# Editing a minibinder against ribonuclease VapC

The target is the ribonuclease VapC from Mycobacteriaceae.

Target sequence: MRCVDVNVLVYAHRADMPEHQAYRGLLEDLANAEEPLGLPDAVCSGFLRVMTNRRVFSVPSPAGEVWQAIDSLLTAPAVMRLRAGERHWSLFRRLVDEAGVTGNDIADAYLAAYAVENNATWLSADRGFSRFRGLRYRHPLD

Starting minibinder: NEEEKSQEDLFFEHLKILFEKYEAKKKEKGELSNSDLDEAVDEAVEEMKGKNLKFSYDEVRSLKKKYVKNVGGDHSQEFLIFFVLNFDDSQ

Predicted structure:
């Protein structure tokens, strides 16, 4: 299984991003592959928050369009929504404690716990995720 | 009535303007150093100090250093997305 971070979804869906075509192609390949693509609930929430944010985009995406983008991804046979399972909370705590993350960095451990719980490769443009032991991190375009 | 802008809205507007200036400077000089990026962010932070912003200016500098280290990009839009994703709206 592979999981994608918020930044992958945002870069793939905004044409004003410099590597948009590469991220769009990657996401399409992930959704059509035989290997499952997991979409954590928290990643979908972050995607909505960034895409509709008038502080980030002068012409933000309407929430309805962002919901439609998520729904479209979920129609692909490889794509599945991930909920936090029974192990997520204890994995989250372990990732926080072992990496020594605090403050705003706590959110990264929470997302990483989705990938660790599902034995997934975590794809993010933020190489800071390499700090988490037990997380299989890769940069999306490497 | 025009909608009143929050101080956070004003800060983000100034960040976008300063990053646009940074991109224009990059077109003139070619590649810019990390100190040129530092200067652009520091100028945005300094301009906003007199406007009672909710942000810690040290936190903004820390986030910029994390962006350069972790993402390694020189694109202002990528930094802005990184900033929003790492900014704590509860402060």
């Amino acid at each position: 299984m592979r999981c994608v971070d918020v930044n992958v979804l945002v870069y793939a869906h905004r044409a004003d991003m410099p590597e948009h075509q590469a991220y769009r192609g990657l996401l399409e390949d992930l959704a059509n592959a035989e290997e499952p693509l997991g979409l954590p609930d928290a990643v979908c929430s972050g995607f909505l928050r960034v895409m509709t944010n008038r502080r980030v985009f002068s012409v933000p995406s309407p929430a309805g369009e962002v919901w439609q983008a998520i729904d479209s991804l979920l129609t692909a046979p490889a794509v599945m929504r991930l909920r936090a399972g029974e192990r997520h909370w204890s994995l989250f705590r372990r990732l926080v404690d072992e990496a020594g993350v605090t403050g705003n960095d706590i959110a990264d451990a929470y997302l990483a716990a989705y990938a660790v719980e599902n034995n997934a490769t975590w794809l993010s443009a933020d190489r800071g995720f390499s700090r988490f032991r037990g997380l299989r991190y890769r940069h999306p375009l490497d | 009535n025009e909608e009143e802008k929050s101080q956070e809205d004003l800060f983000f507007e100034h960040l976008k303007i300063l990053f646009e200036k940074y991109e224009a400077k990059k077109k003139e000089k070619g590649e810019l150093s990390n100190s040129d990026l530092d200067e652009a962010v520091d100028e945005a932070v300094e301009e906003m100090k007199g406007k009672n912003l909710k942000f810690s200016y040290d936190e903004v500098r820390s986030l910029k250093k994390k962006y350069v280290k972790n993402v390694g990009g020189d694109h202002s839009q990528e930094f802005l997305i990184f900033f929003v994703l790492n900014f704590d709206d509860s402060q």

None of these binders has been made or tested, so every structure and binding effect below is a prediction.

## 1. V71I

V71, in the binder's third helix, only grazes the target's A125 and D126. With isoleucine there, predicted affinity increases sharply, making this the best design so far. I71 packs against both residues, so its extra carbon probably closes a small gap beside that target loop.

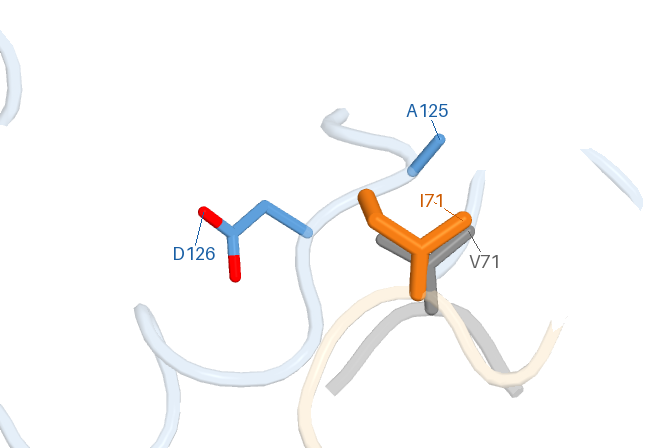
V71I beside the target's A125 and D126, with the old side chain in gray, the new one in orange and target residues in blue. Throughout, dashed lines are the polar contacts of just the one model drawn; the text counts only contacts that most of the models share.

## 2. K64F + N86H

The binder's K64 has no lasting target contact, while N86, in helix 4, makes a backbone hydrogen bond to the target's N104. This variant ranks higher, and both edits carry forward. H86 keeps that bond and adds one to the target's D108, whereas F64 stays clear of the interface. The new bond is a plausible cause, though the edits are not separated and contacts shift elsewhere too.

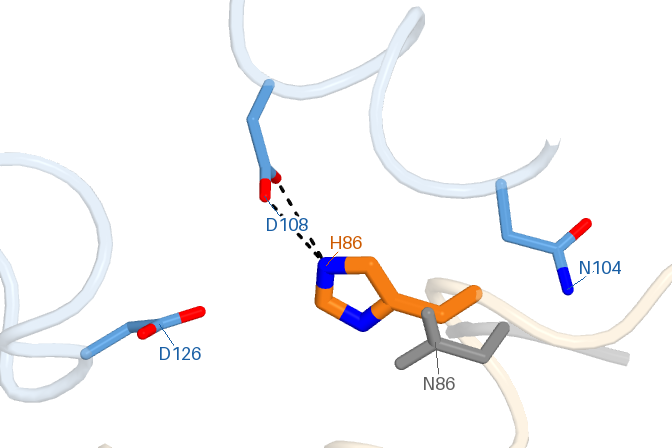
N86H with the target's N104, D108 and D126.

## 3. L85E

L85, in binder helix 4, packs on the target's V6 and V50. Glutamate comes out behind in the prediction. It still touches V6 but loses V50 and sits near the target's D5. Like-charge repulsion and weaker hydrophobic packing probably both contribute.

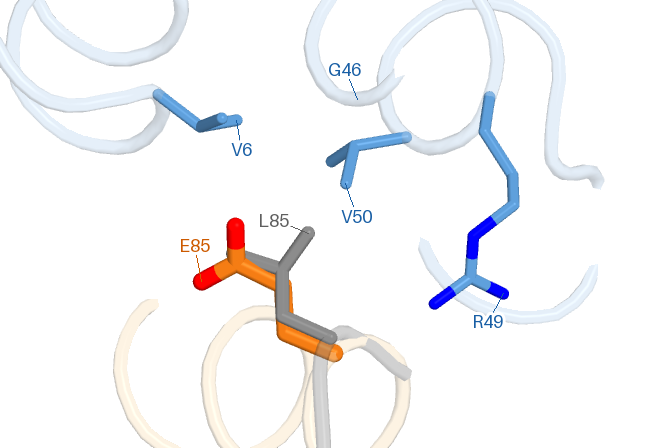
L85E with the target's V6, G46, R49 and V50.

## 4. D9Q + I81E + F87L

D9, in binder helix 1, forms salt bridges with the target's R54 and R55. The binder's I81 nestles against target residues V10, Y11, M17 and V50, and its F87 just brushes N104. The variant ranks far lower, with no reliable bound structure. Removing a pairing charge and putting a charge in a hydrophobic pocket could each be costly.

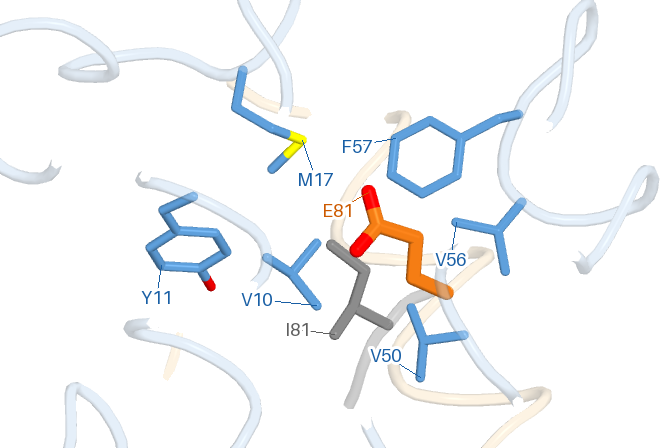
I81E, laid onto the earlier design's pose, with the target's V10, Y11, M17, V50, V56 and F57.

## 5. N70L + L80D

The binder's N70 makes a backbone-to-backbone hydrogen bond with the target's R127 and rests on G128, while L80 packs on the target's V56. Predicted affinity decreases steeply, and the binder's placement becomes uncertain. Aspartate is a poor partner for valine, but the leucine at 70 may share the blame.

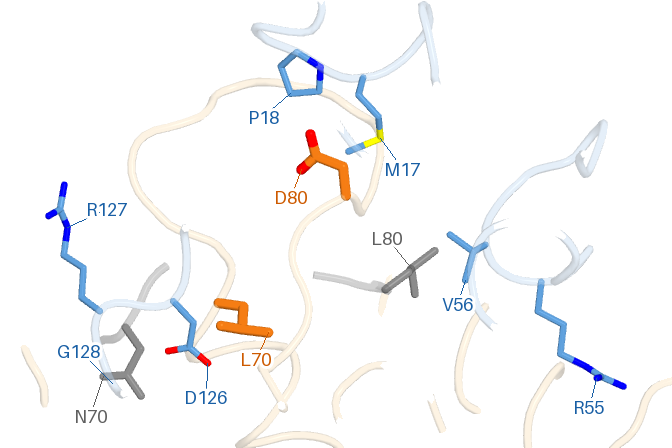
N70L + L80D, laid onto the earlier design's pose, near the target's V56, R127 and G128.

## 6. H86F

The binder's H86 hydrogen-bonds to the target's D108 and, through its backbone, to N104. Phenylalanine ranks lower. It packs on both residues, but neither bond survives. This polar patch seems to value hydrogen bonding over ring contact alone.

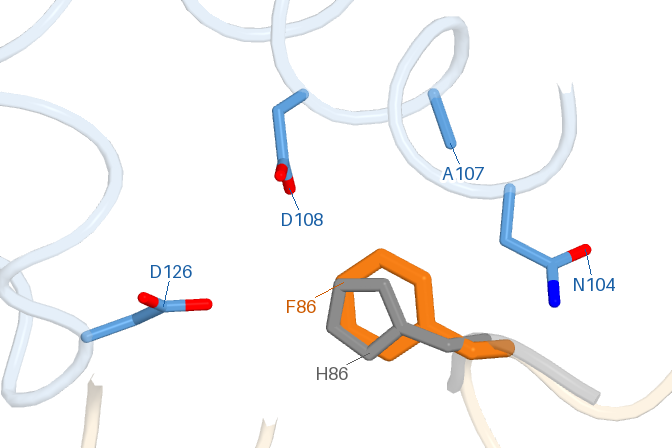
H86F with the target's N104, A107, D108 and D126.

## 7. A40I + F83V + H86N

Neither A40 nor F83 of the binder consistently touches the target, while H86 bonds to the target's N104 and D108. Predicted affinity is essentially unchanged, so the best design so far stays. I40 and V83 remain off the interface, and N86 keeps only the backbone bond to N104. Either the D108 bond is dispensable or other changes offset its loss, perhaps a new salt bridge from the binder's K66 to D108.

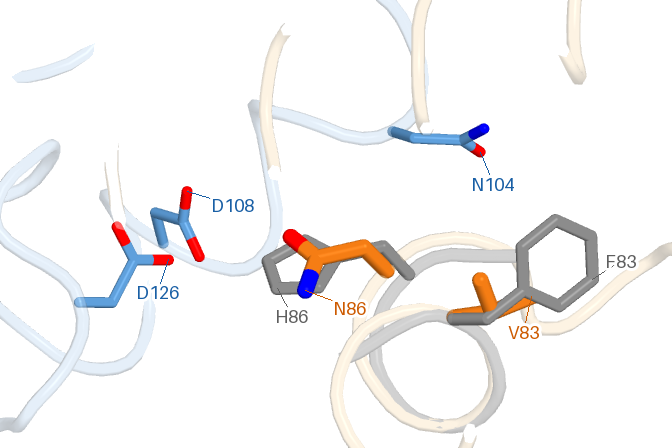
H86N and F83V with the target's N104, D108 and D126.

## 8. I81F

The binder's I81 fills the pocket lined by the target's V10, Y11, M17 and V50. With this edit alone, the design falls far behind in the prediction and has no dependable pose. Phenylalanine is also hydrophobic, so the likely problem is the size and shape of its rigid ring.

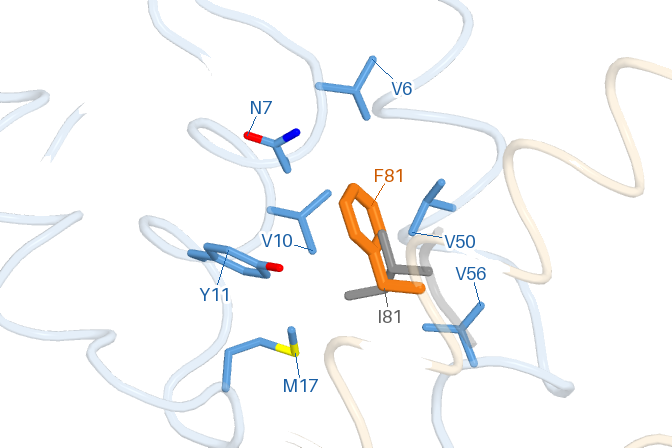
I81F among target residues including V10, Y11, M17 and V50.

## 9. H75S + V84F + H86Y

The binder's H75 rests on the target's P18. V84 packs on the target's V56 and makes a backbone hydrogen bond to R49, while H86 bonds to N104 and D108. Together, the edits decrease predicted affinity.

S75 still touches P18, F84 spreads over the target's R49, V50, N53 and V56, and Y86 hydrogen-bonds to D108 and D126. However, the backbone bonds to R49 and N104 both disappear, suggesting that the larger rings unseat the end of helix 4.

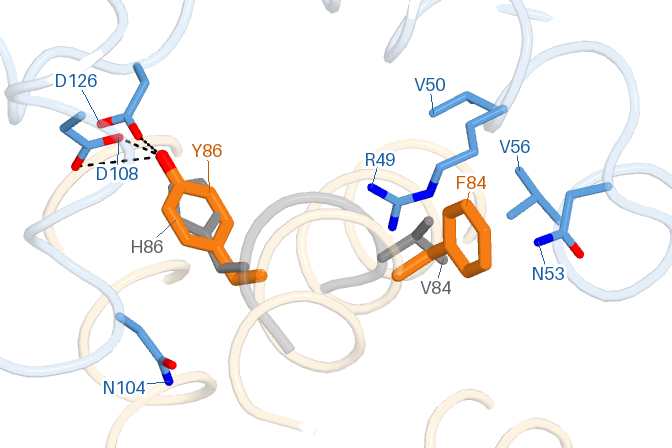
V84F and H86Y near the target's R49, V50, V56, N104 and D108.

## 10. N70H + L85F

The binder's N70 holds the target's R127 backbone and touches G128, while L85 sits on the target's V6 and V50. This pair ranks much lower. H70 preserves the old contacts, but F85 trades V50 for the target's L111. That points toward a poorly fitting ring at 85, without clearing the histidine.

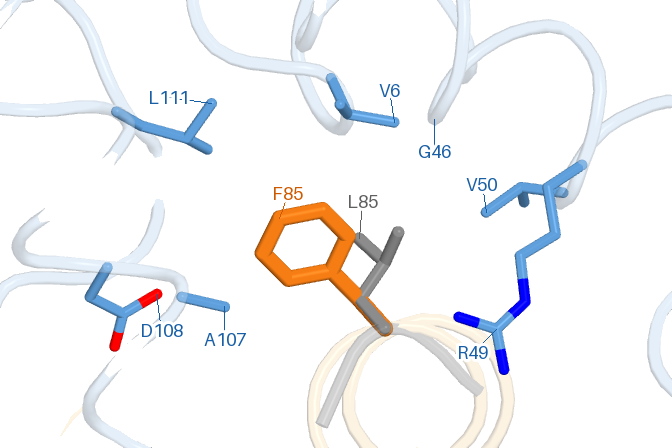
L85F among target residues including V6, V50 and L111.

## 11. I81R

This edit replaces the binder's I81, which lies against the target's V10, Y11, M17 and V50. Predicted affinity decreases drastically, and no trustworthy complex emerges. Arginine is long and charged, and probably cannot be buried among these largely nonpolar side chains.

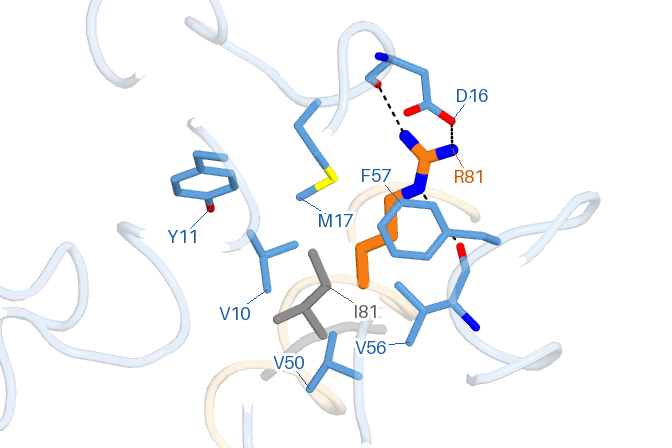
I81R among target residues including V10, Y11, M17 and V50.

## 12. D9A + I81L

The binder's D9 pairs with the target's R54 and R55, and I81 occupies the hydrophobic pocket around M17 and V50. The variant comes out far behind in the prediction. L81 retains the pocket contacts and adds the target's N7, while A9 loses hold of the target. The missing salt bridges are the more visible explanation, though leucine's different branching may also matter.

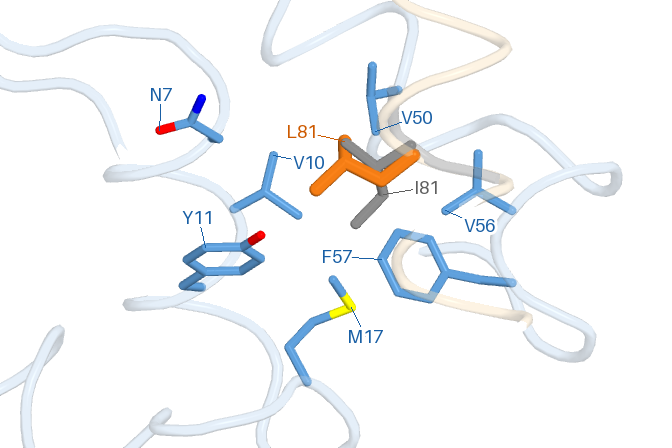
I81L among target residues including N7, V10, Y11, M17 and V50.

## 13. K16Q + H75D + Q77K

The binder's K16 now only skims the target's R55. H75 lies on the target's P18, and Q77, in helix 4, packs on M17 and F57. Predicted affinity increases, and all three edits join the best design so far.

Q16 makes no lasting contact, and D75 stays on P18. K77 keeps the old packing and also reaches the target's D16, hydrogen-bonding to its backbone. A long, positive side chain plausibly suits this acidic loop residue, but its contribution is not isolated.

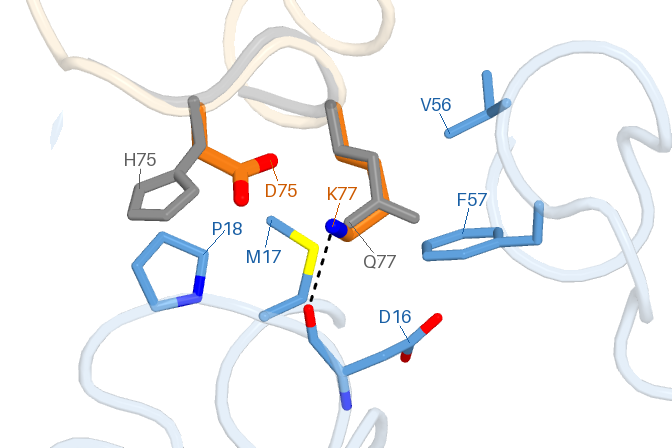
Q77K and H75D with the target's D16, M17, P18, V56 and F57.

## 14. D9S

The binder's D9 still bridges the target's R54 and R55. Serine ranks far lower, and it makes no steady contact with the target. Since this edit stands alone, it is good evidence that the arginines need a negative partner here. Losing D9 could likewise account for variants 4 and 12.

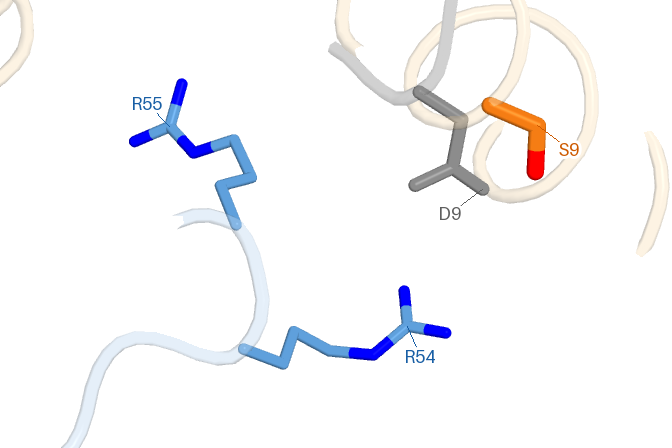
D9S with the target's R54 and R55.

## 15. I81F + F87H

The binder's I81 now packs on the target's M17, V50 and V56, while F87 grazes N104. A large decrease in predicted affinity follows. H87 remains peripheral, and F81 extends to the target's N7, V10 and Y11. Meanwhile, the binder's K77 loses D16, and its E59 loses a hydrogen bond to N104. Read with variant 8, this suggests that the ring crowds the pocket.

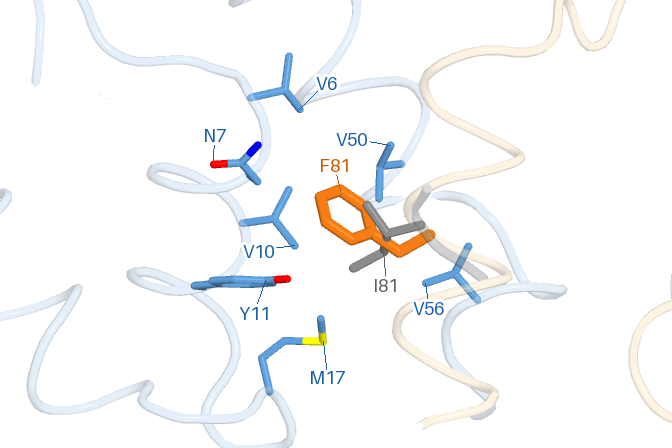
I81F among target residues including N7, V10, Y11, M17, V50 and V56.

## 16. E78I + L85K

The binder's E78 packs on the target's Y11 and P18, and L85 on V6 and V50. The prediction puts this variant far behind. I78 keeps the same partners, while K85 leaves both valines for a salt bridge with the target's D108. That bridge probably cannot repay the lost hydrophobic packing, although E78I may cost something too.

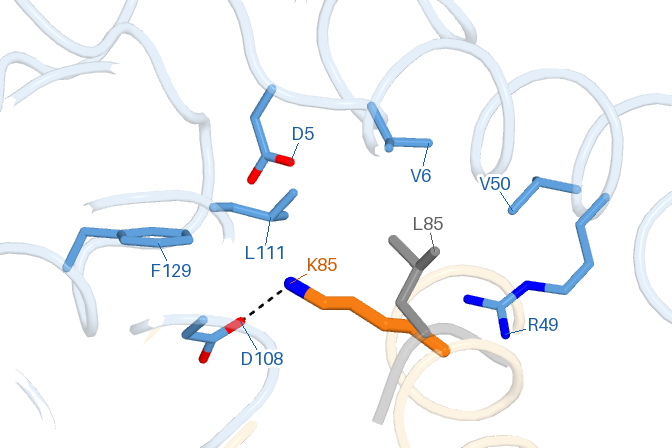
L85K among target residues including D5, V6, V50 and D108.

## 17. L63I + L85Y

The binder's L63 lightly touches the target's N104, and L85 covers V6 and V50. The pair ranks much lower. I63 drops out of contact, and Y85 swaps V50 for the target's L111, just as phenylalanine did. The repeat suggests that rings fit poorly at 85, though neither was tried alone.

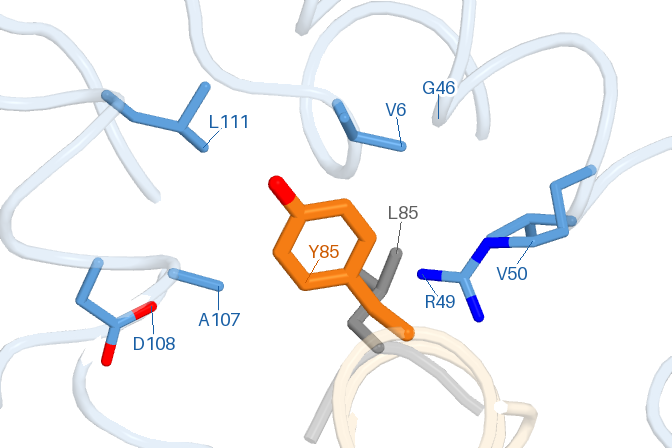
L85Y among target residues including V6, V50 and L111.

## 18. F12N + L63F

F12, in binder helix 1, packs on the target's R55, while L63 sits at the edge of the target's N104. Predicted affinity decreases sharply, and the bound arrangement is too uncertain to read. Asparagine cannot offer arginine a broad aromatic face, and a ring at 63 might crowd its neighbors. Either could be responsible.

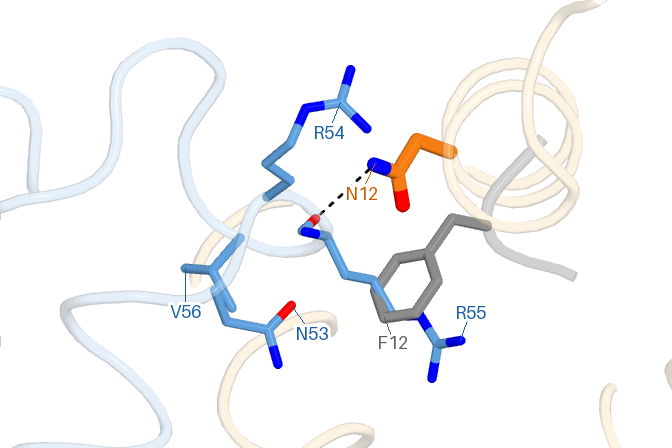
F12N with the target's N53, R54, R55 and V56.

## 19. K77R + E78I

The binder's K77 bonds to the backbone of the target's D16 and packs on D16, M17 and F57, while E78 lies on Y11 and P18. This variant ranks lower. Both new residues keep those contacts, with R77 adding a salt bridge to D16 and I78 reaching M17. The contacts do not explain the decline.

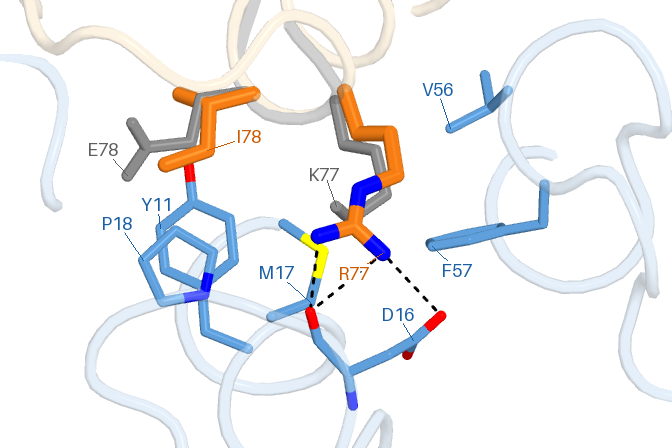
K77R + E78I with the target's Y11, D16, M17, P18, V56 and F57.

## What VapC wants from a binder

The best design overall is variant 13, which carries K16Q + K64F + N70-neighboring V71I + H75D + Q77K + N86H and ranks far above the start.

Final sequence: NEEEKSQEDLFFEHLQILFEKYEAKKKEKGELSNSDLDEAVDEAVEEMKGKNLKFSYDEVRSLFKKYVKNIGGDDSKEFLIFFVLHFDDSQ

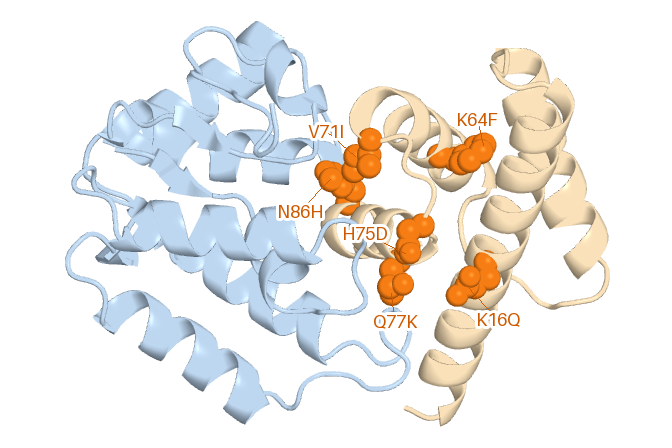
The final complex, with the target in pale blue, the binder in pale orange and side chains that differ from the start as orange spheres.

The predictions favor an aliphatic core on binder helix 4: isoleucine at 81 against the target's M17, V50 and V56, and leucine at 85 against V6 and V50. Every variant with a charge or a ring at either position ranks lower, even when it adds contacts.

They also favor aspartate at binder position 9, facing the target's R54 and R55, and isoleucine over valine at 71, against D126. Position 86 does best with a polar residue that preserves the backbone bond to the target's N104, with histidine carried forward and asparagine apparently tolerated.

Support is less direct for the binder's K77 beside the target's D16, F12 on R55, L80 on V56, and N70 and V84 with their backbone bonds, because these positions change only in combination. The predictions favor keeping them, and avoiding extra bulk that costs an existing backbone hydrogen bond.